Side-chain substitutions in a minibinder against a putative 3-methyladenine DNA glycosylase

The site on this bacterial putative 3-methyladenine DNA glycosylase posed a mixed chemical problem. Two tyrosines and a methionine offered a largely nonpolar surface, while a glycine-rich stretch nearby led into a helix bearing lysine and arginine. A helical binder of 70 residues had to accommodate both kinds of surface.

Target sequence: MKLTYDFYNRHVVEVAKDLLGKKLVWGEFEGIITETEAYRGLDDAASHAALGMTSRSQIMFGPPGHVYVYLIYGMYHCLNIVTEESGQPSAVLIRGLKLSDVYLNGPGKICRHLNIDRTHNNLCLVNHDSMYLMEGITNPTYQETARVGIKKAVDKLWRFIITPEEMYHL

Starting binder sequence: SKVAELKRLSVKFMKKRSKEAADLLEDEENPKKLLELVRKMLKHFKKNEKEVAATPEFKEIDRVYNEIVN

Backbone model:
């Protein structure tokens, strides 16, 4: 039922695509992931790890299936999921989540609604009782685009978003 | 009002930098929560982006914020 270690231990782009339609469970909240972005430090200048390991980006180099939560502009948190084997810095940013009664179309909106902050950094989605992913919608139709708000590596189409048609039925 | 003006200035400033941040500011209807967001924003730029914090646009937001809270 829960997604296992092997799901996350793959190339970040493959995980980012396959996360679309998956159900994120966090305590009493559950929602369908509708939009993701992939970041990879080894070949992606837009990644937090592009220039190497820092205290902030250290989690990206760690085991797959762990969440990576950071604060940006002092204003909002972003939820990411680490991918690929330890030593390969990569993570998927969760940008869209559809709950039964609301569509959260931004990383800050997701974390604010779900009360996710840096105290949840490094939680393991494989082993945690209250935060995990599971199957949801099988193979939703999606689009590939450039990532939002980045200045480097803009030619990478590493943003994946469920189509408006598919979203209508959620 | 001064809070409404603060919101307009802050949204305009953040539209140049982050749509998500601008939307958070624009969508916030609680004045206390808006002031907290702006306070955190101001602190971030003063610490981490000093060239931006030196601009007239930023200084105006800072001034209006301090007029409200002081």
């Amino acid at each position: 039922m829960k997604l296992t270690y092997d799901f996350y231990n793959r190339h970040v782009v493959e995980v980012a695509k396959d996360l679309l339609g998956k159900k994120l469970v966090w305590g009493e909240f559950e929602g369908i992931i509708t939009e993701t972005e992939a970041y990879r430090g080894l070949d992606d200048a837009a990644s937090h790890a592009a220039l190497g390991m820092t205290s902030r980006s250290q989690i990206m180099f760690g085991p797959p299936g762990h969440v990576y939560v950071y604060l940006i502009y002092g204003m909002y948190h972003c939820l990411n999921i680490v991918t690929e084997e330890s030593g390969q810095p990569s993570a998927v940013l969760i940008r869209g989540l559809k709950l039964s009664d609301v569509y959260l179309n931004g990383p800050g909106k997701i974390c604010r609604h779900l009360n996710i902050d840096r105290t949840h950094n490094n939680l393991c989605l494989v082993n945690h009782d209250s935060m995990y992913l599971m199957e949801g919608i099988t193979n939703p139709t999606y689009q590939e685009t450039a990532r939002v708000g980045i200045k480097k590596a803009v030619d990478k189409l590493w943003r994946f978003i469920i189509t408006p048609e598919e979203m209508y039925h959620l | 009002s001064k809070v409404a003006e603060l919101k307009r200035l802050s949204v305009k400033f953040m539209k140049k930098r982050s749509k998500e941040a601008a939307d958070l500011l624009e969508d916030e209807e609680n004045p206390k929560k808006l002031l907290e967001l702006v306070r955190k924003m101001l602190k971030h730029f003063k610490k981490n982006e000093k060239e931006v914090a030196a601009t007239p646009e930023f200084k105006e937001i800072d001034r209006v914020y301090n007029e409200i809270v002081n």

The first surface comprised target Y73, G74, M75 and Y76, and the second comprised target N105 through K109, together with R112. All structures and effects on binding described here are a prediction model's estimates, presumably reasonable but never measured. Each design was made from the running best, initially the starting binder, and compared with it.

1. M14R and S18T were made together. Binder M14, in helix 1, had rested against target Y73, while S18, in the following loop, had touched Y73 and hydrogen-bonded to target Y76. The design was much less likely to bind, by the model. It could not be placed reliably on the target. A charge beside the aromatic ring or a branched side chain in the loop might have been responsible, but the two were not separated.

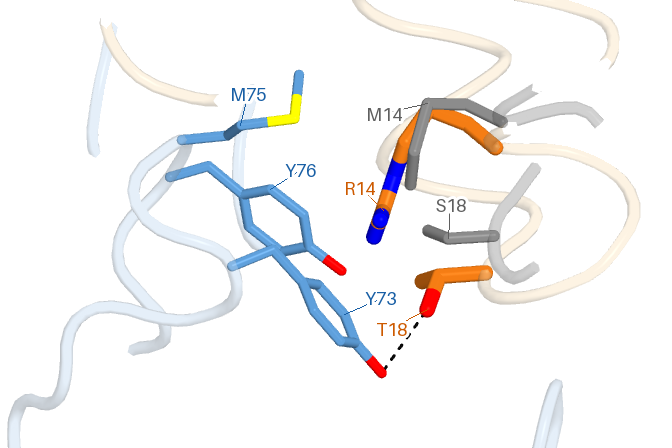
Binder M14R and S18T near target Y73, M75 and Y76, with old side chains in gray, new ones in orange and target residues in blue. Only one of the repeated predictions is pictured each time, with dashes for its possible hydrogen bonds; the text counts only contacts that most of the models share.

2. E20Q removed a charge from binder helix 2, where the glutamate had touched target Y76, G106 and G108 and hydrogen-bonded to the backbone of G108 and K109. Predicted affinity was lower. Glutamine lay against target Y76 and P107 without those hydrogen bonds, although binder E28 gained a salt bridge to target R112. Backbone NH groups at the start of a helix often hold a carboxylate well, which probably made the neutral amide a poorer partner.

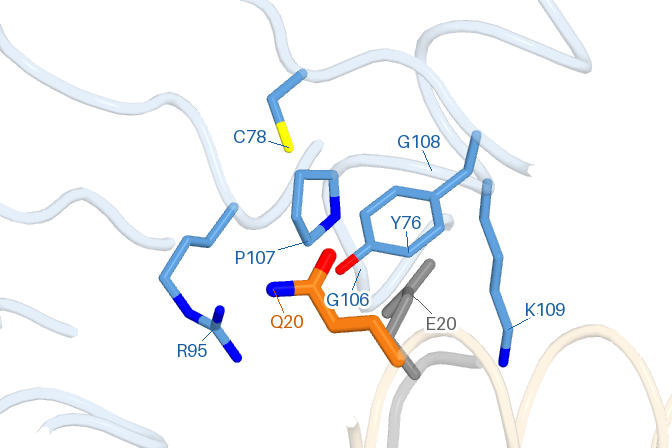
Binder E20Q with target Y76, R95 and G106 through K109.

3. S18D was paired with K33G. Binder S18 had contacted target Y73 and Y76, whereas K33, in helix 3, had no lasting contact with the target. The pair was predicted to be helpful and was carried forward in the new running best. D18 kept the Y73 contact and the hydrogen bond to Y76 and also packed against Y76, while binder R17 lost its backbone hydrogen bond to Y73. A closer fit of aspartate to the tyrosines was a plausible cause, but K33G could also have contributed.

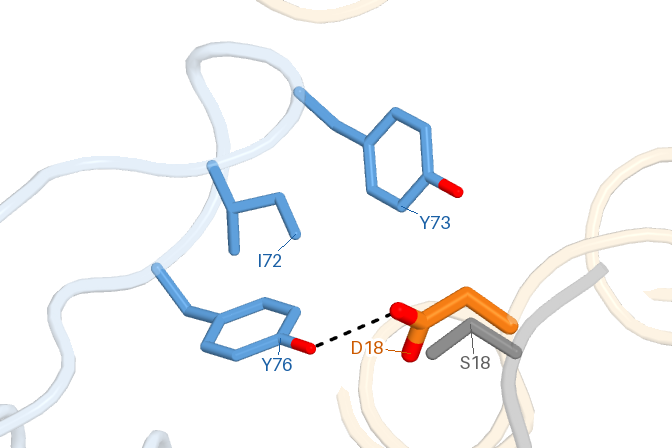
Binder S18D beside target I72, Y73 and Y76.

4. A21L enlarged an alanine in binder helix 2 that had sat against target M75 and Y76. This design was expected to be a much weaker binder. Leucine retained only M75, which binder K40 now touched as well. The larger side chain probably did not fit the space that the alanine methyl had occupied.

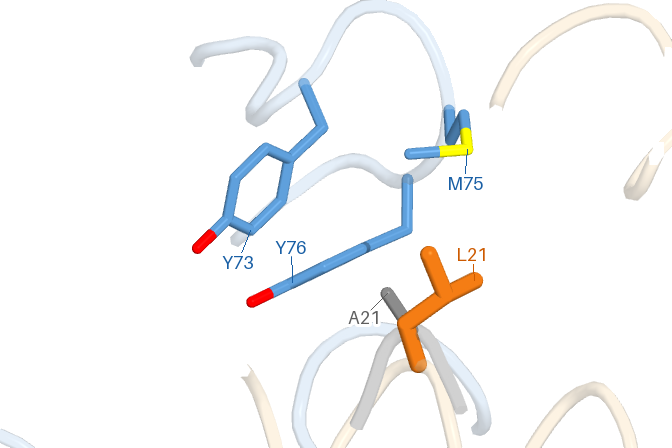
Binder A21L with target Y73, M75 and Y76.

5. A21V replaced the same alanine, next to target M75 and Y76, with a shorter branched residue. Predicted affinity fell. Valine touched both and reached target Y73. Binder D18 gained a hydrogen bond to Y73, and binder K40 met M75 and hydrogen-bonded to the target G74 backbone, but binder L25 lost M75. The added contacts may have reflected a shifted interface that fitted less comfortably.

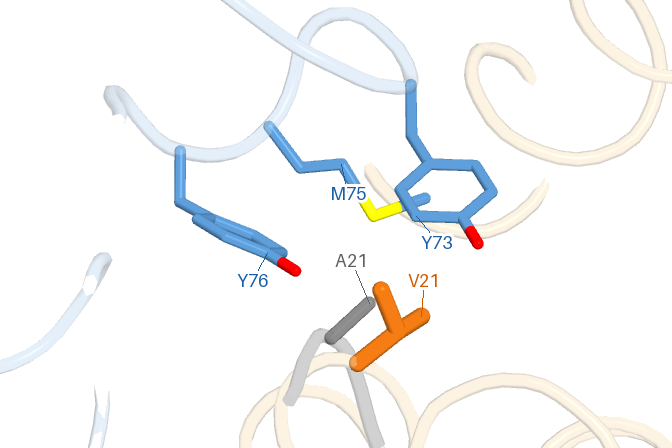
Binder A21V with target Y73, M75 and Y76.

6. A21I put isoleucine where the alanine had met target M75 and Y76. The substitution was predicted to be very harmful. Isoleucine contacted target Y73, M75 and Y76, but binder E20 lost target P107 and binder L25 lost M75. Together, the three replacements suggested a size limit: valine was costly, and the larger leucine and isoleucine were more so.

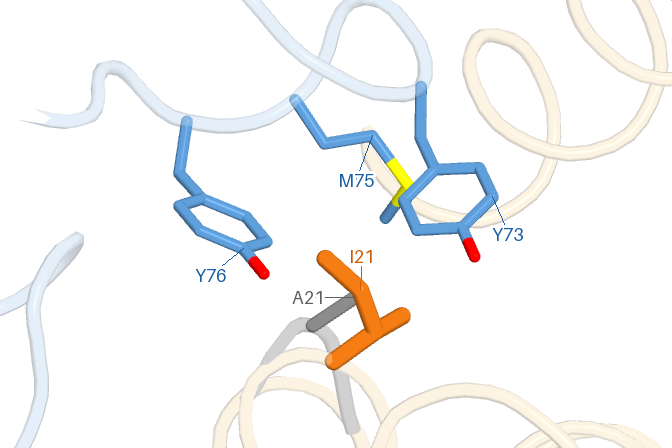
Binder A21I with target Y73, M75 and Y76.

7. M14Y and K15G changed neighbors in binder helix 1. M14 had leaned on target Y73, and K15 had made no persistent target contact. By the model, the design was less likely to bind. Y14 touched target Y73 and M75, and binder L24 and L37 reached target K109 and R112, respectively, while binder M41 lost M75. The ring may have disturbed the packing around M75, or glycine may have loosened the helix.

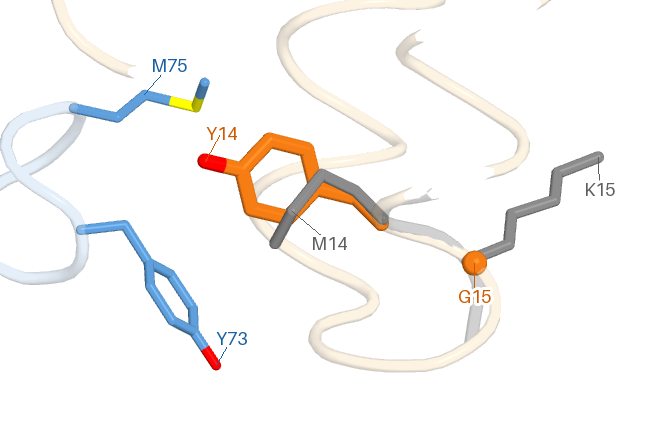
Binder M14Y and K15G with target Y73 and M75.

8. L25K and F45I altered two nonpolar contacts, those of binder L25 in helix 2 with target M75 and of binder F45 in helix 3 with target Y73. Predicted affinity was far lower, and no dependable bound arrangement emerged. Placing a charge against methionine and removing an aromatic partner for tyrosine were both plausible costs, though neither was tested alone.

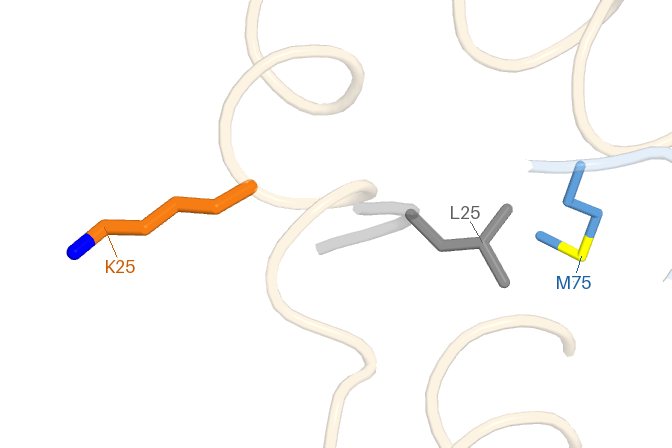
Binder L25K near target M75, with the variant superimposed on the earlier design's pose.

9. E20L put a hydrocarbon in place of the binder glutamate that had touched target Y76 and G106 through G108 and hydrogen-bonded to the G108 and K109 backbone. A weaker binder was expected. Leucine kept only Y76 and P107, as glutamine had. Packing alone apparently could not replace the carboxylate's hydrogen bonds.

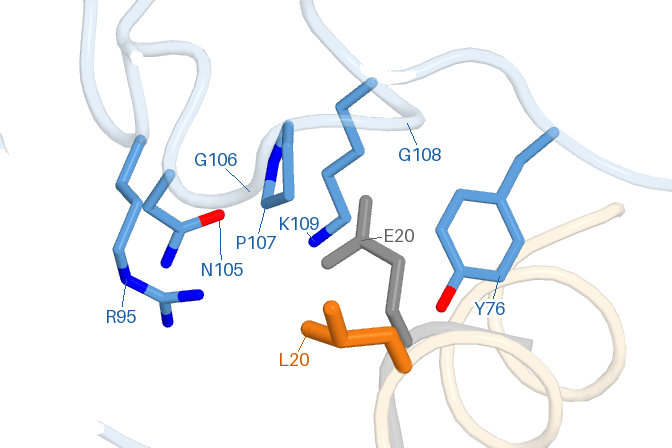
Binder E20L with target Y76, R95 and N105 through K109.

10. D27Q neutralized a residue in binder helix 2 that had only grazed target K109. Predicted affinity was higher, and this design became the running best. Q27 had no regular target contact. Elsewhere, binder D18 gained a hydrogen bond to target Y73, and binder A21 exchanged target M75 for Y73. These contacts did not clearly explain the gain, although glutamine's greater preference for helices might have helped.

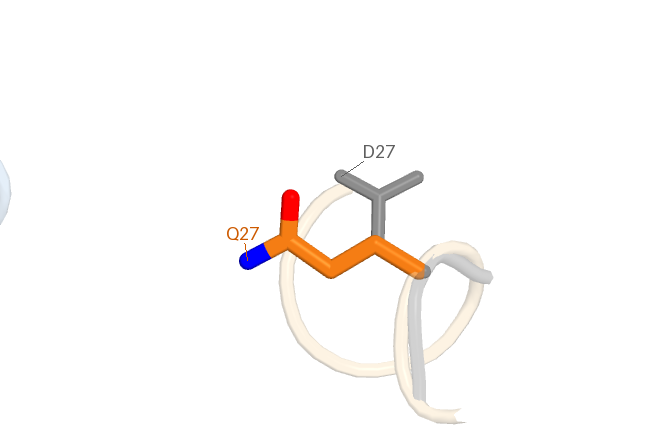
Binder D27Q, with the old binder overlaid on the new pose and no target residue near enough to be drawn.

11. F45R replaced the binder phenylalanine that had lain against target Y73. The design was much less likely to bind, according to the model. Arginine hydrogen-bonded to the backbone of target G149 instead. Binder M14 lost Y73, L25 lost M75 and K40 moved from G74 to Y73, while binder A21 and L37 gained M75. These rearrangements probably could not make up for the lost nonpolar cover of Y73.

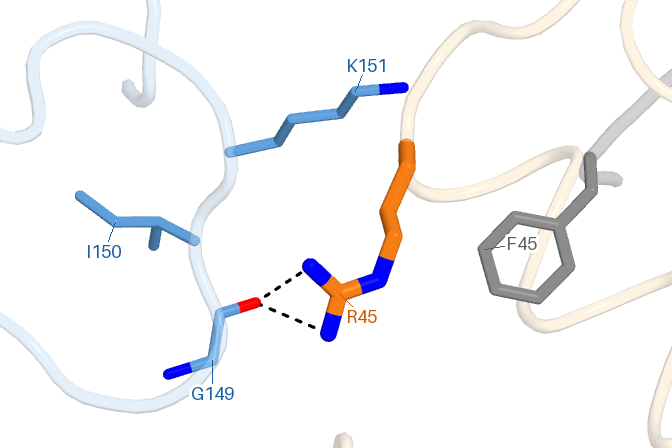
Binder F45R with target G149, I150 and K151, the old binder overlaid on the new pose.

12. L24Y and K40G were combined. Binder L24, in helix 2, had contacted target M75 and Y76, and K40, in helix 3, had touched target G74. The pair was predicted to be harmless but of no clear benefit, so the running best was unchanged. Y24 kept both of leucine's partners, and G40 only brushed target Y73. Binder L37 gained M75 and H44 gained target I72, while binder M41 lost M75. The substitutions could each have been neutral or could have cancelled out.

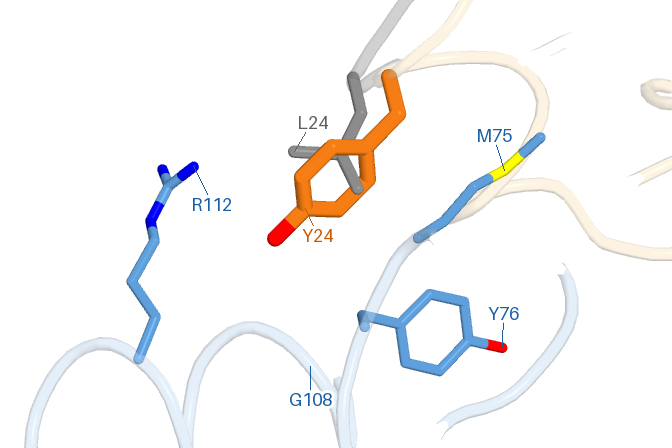
Binder L24Y with target M75, Y76, G108 and R112.

13. K40G was made alone, removing the binder side chain that had met target G74. The design was expected to be a stronger binder and became the running best. G40 made only glancing contact with target Y73 and G74. Binder M14 and A21 gained M75, and binder E20 formed a salt bridge with target K109. The D18 hydrogen bond to Y73 was lost, as were the contacts of A21 with Y73 and L24 with M75. Removing bulk probably let the binder settle better against the target loop, and the comparison with design 12 suggested that L24Y had offset this benefit.

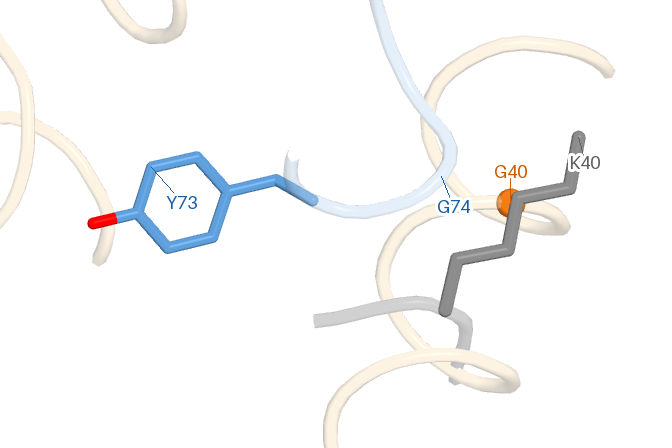
Binder K40G beside target Y73 and G74.

14. E20A shortened the binder glutamate that had packed against target Y76 and G106 through G108, hydrogen-bonded to the backbone and paired with target K109. Predicted affinity was much lower. Alanine touched only Y76, and binder D23 also lost its packing and salt bridge with K109. Alanine lacked even the P107 contact that glutamine and leucine had made, which might explain the larger cost, although those were tested in earlier backgrounds.

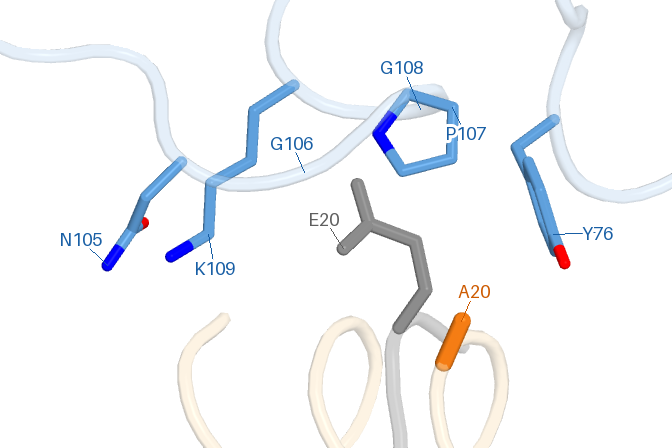
Binder E20A with target Y76 and N105 through K109.

15. G40Y placed a ring where the binder glycine had scarcely reached target Y73 and G74. It was predicted to be harmful. Tyrosine rested on G74, and the contact changes elsewhere in design 13 were reversed, which cost binder E20 its salt bridge to target K109. Because lysine and tyrosine behaved alike, bulk seemed a likelier problem here than charge.

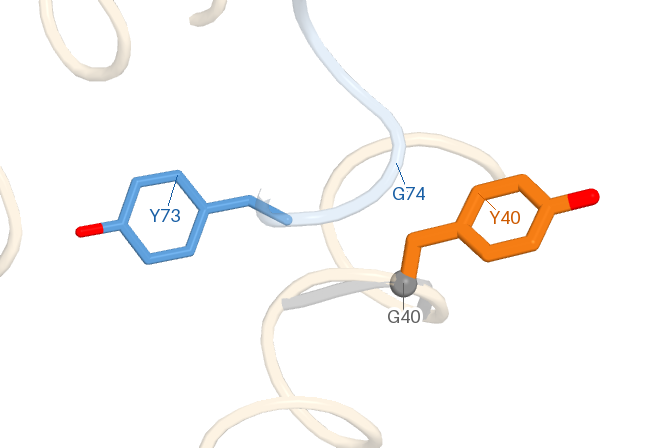
Binder G40Y beside target Y73 and G74, with the old binder overlaid on the new pose.

16. E28D shortened a binder loop residue that had formed a salt bridge with target R112. Predicted affinity was about the same, and the substitution was not carried forward. Aspartate kept the salt bridge, presumably because the loop and the long arginine side chain could accommodate either acid.

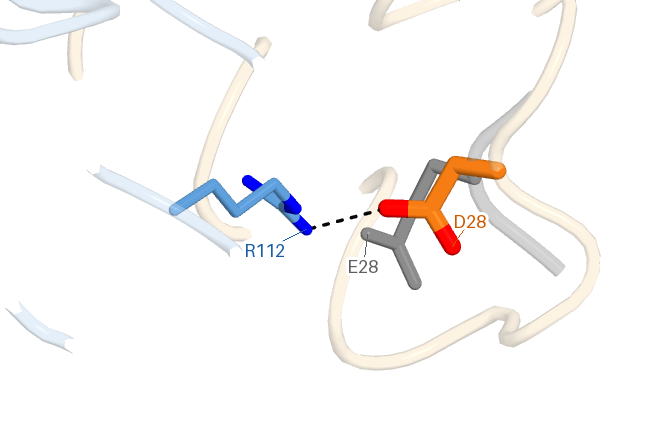
Binder E28D with target R112.

Design 13 was the best overall, carrying S18D, D27Q, K33G and K40G. It was expected to be a much stronger binder than the starting design, and its interface was predicted with confidence.

Final binder sequence: SKVAELKRLSVKFMKKRDKEAADLLEQEENPKGLLELVRGMLKHFKKNEKEVAATPEFKEIDRVYNEIVN

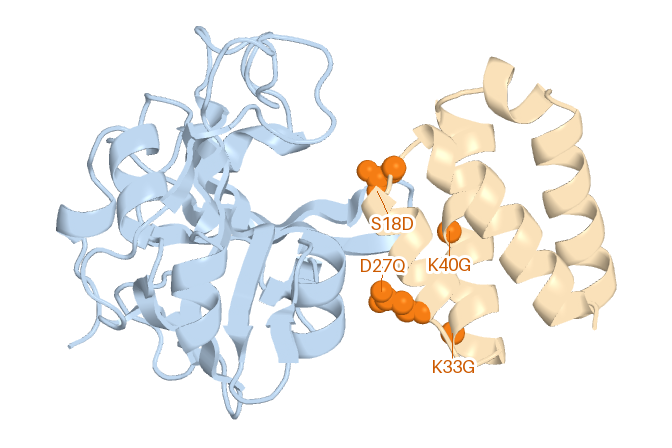
The whole final complex, with the target in pale blue, the binder in pale orange and side chains that differ from the start as orange spheres.

On the target's polar surface, the predictions favored glutamate at binder position 20, hydrogen-bonded to the backbone of target G108 and K109. Binder D23 paired with target K109, and either acid at position 28 paired with target R112. On the nonpolar surface, they favored binder M14, H44 and F45 around target Y73, with M14, A21, L25, L37 and M41 around target M75, and D18 and L24 against target Y76. Several of these residues were never varied, or were varied only in pairs, so their individual importance remained uncertain.

The predictions also favored small residues where the chains came close, alanine at binder position 21 and glycine at 40, and glutamine over aspartate at the peripheral position 27. They argued against adding bulk at 21 or 40, removing the carboxylate at 20, or putting a positive charge at 45 and, less certainly, at 14 or 25.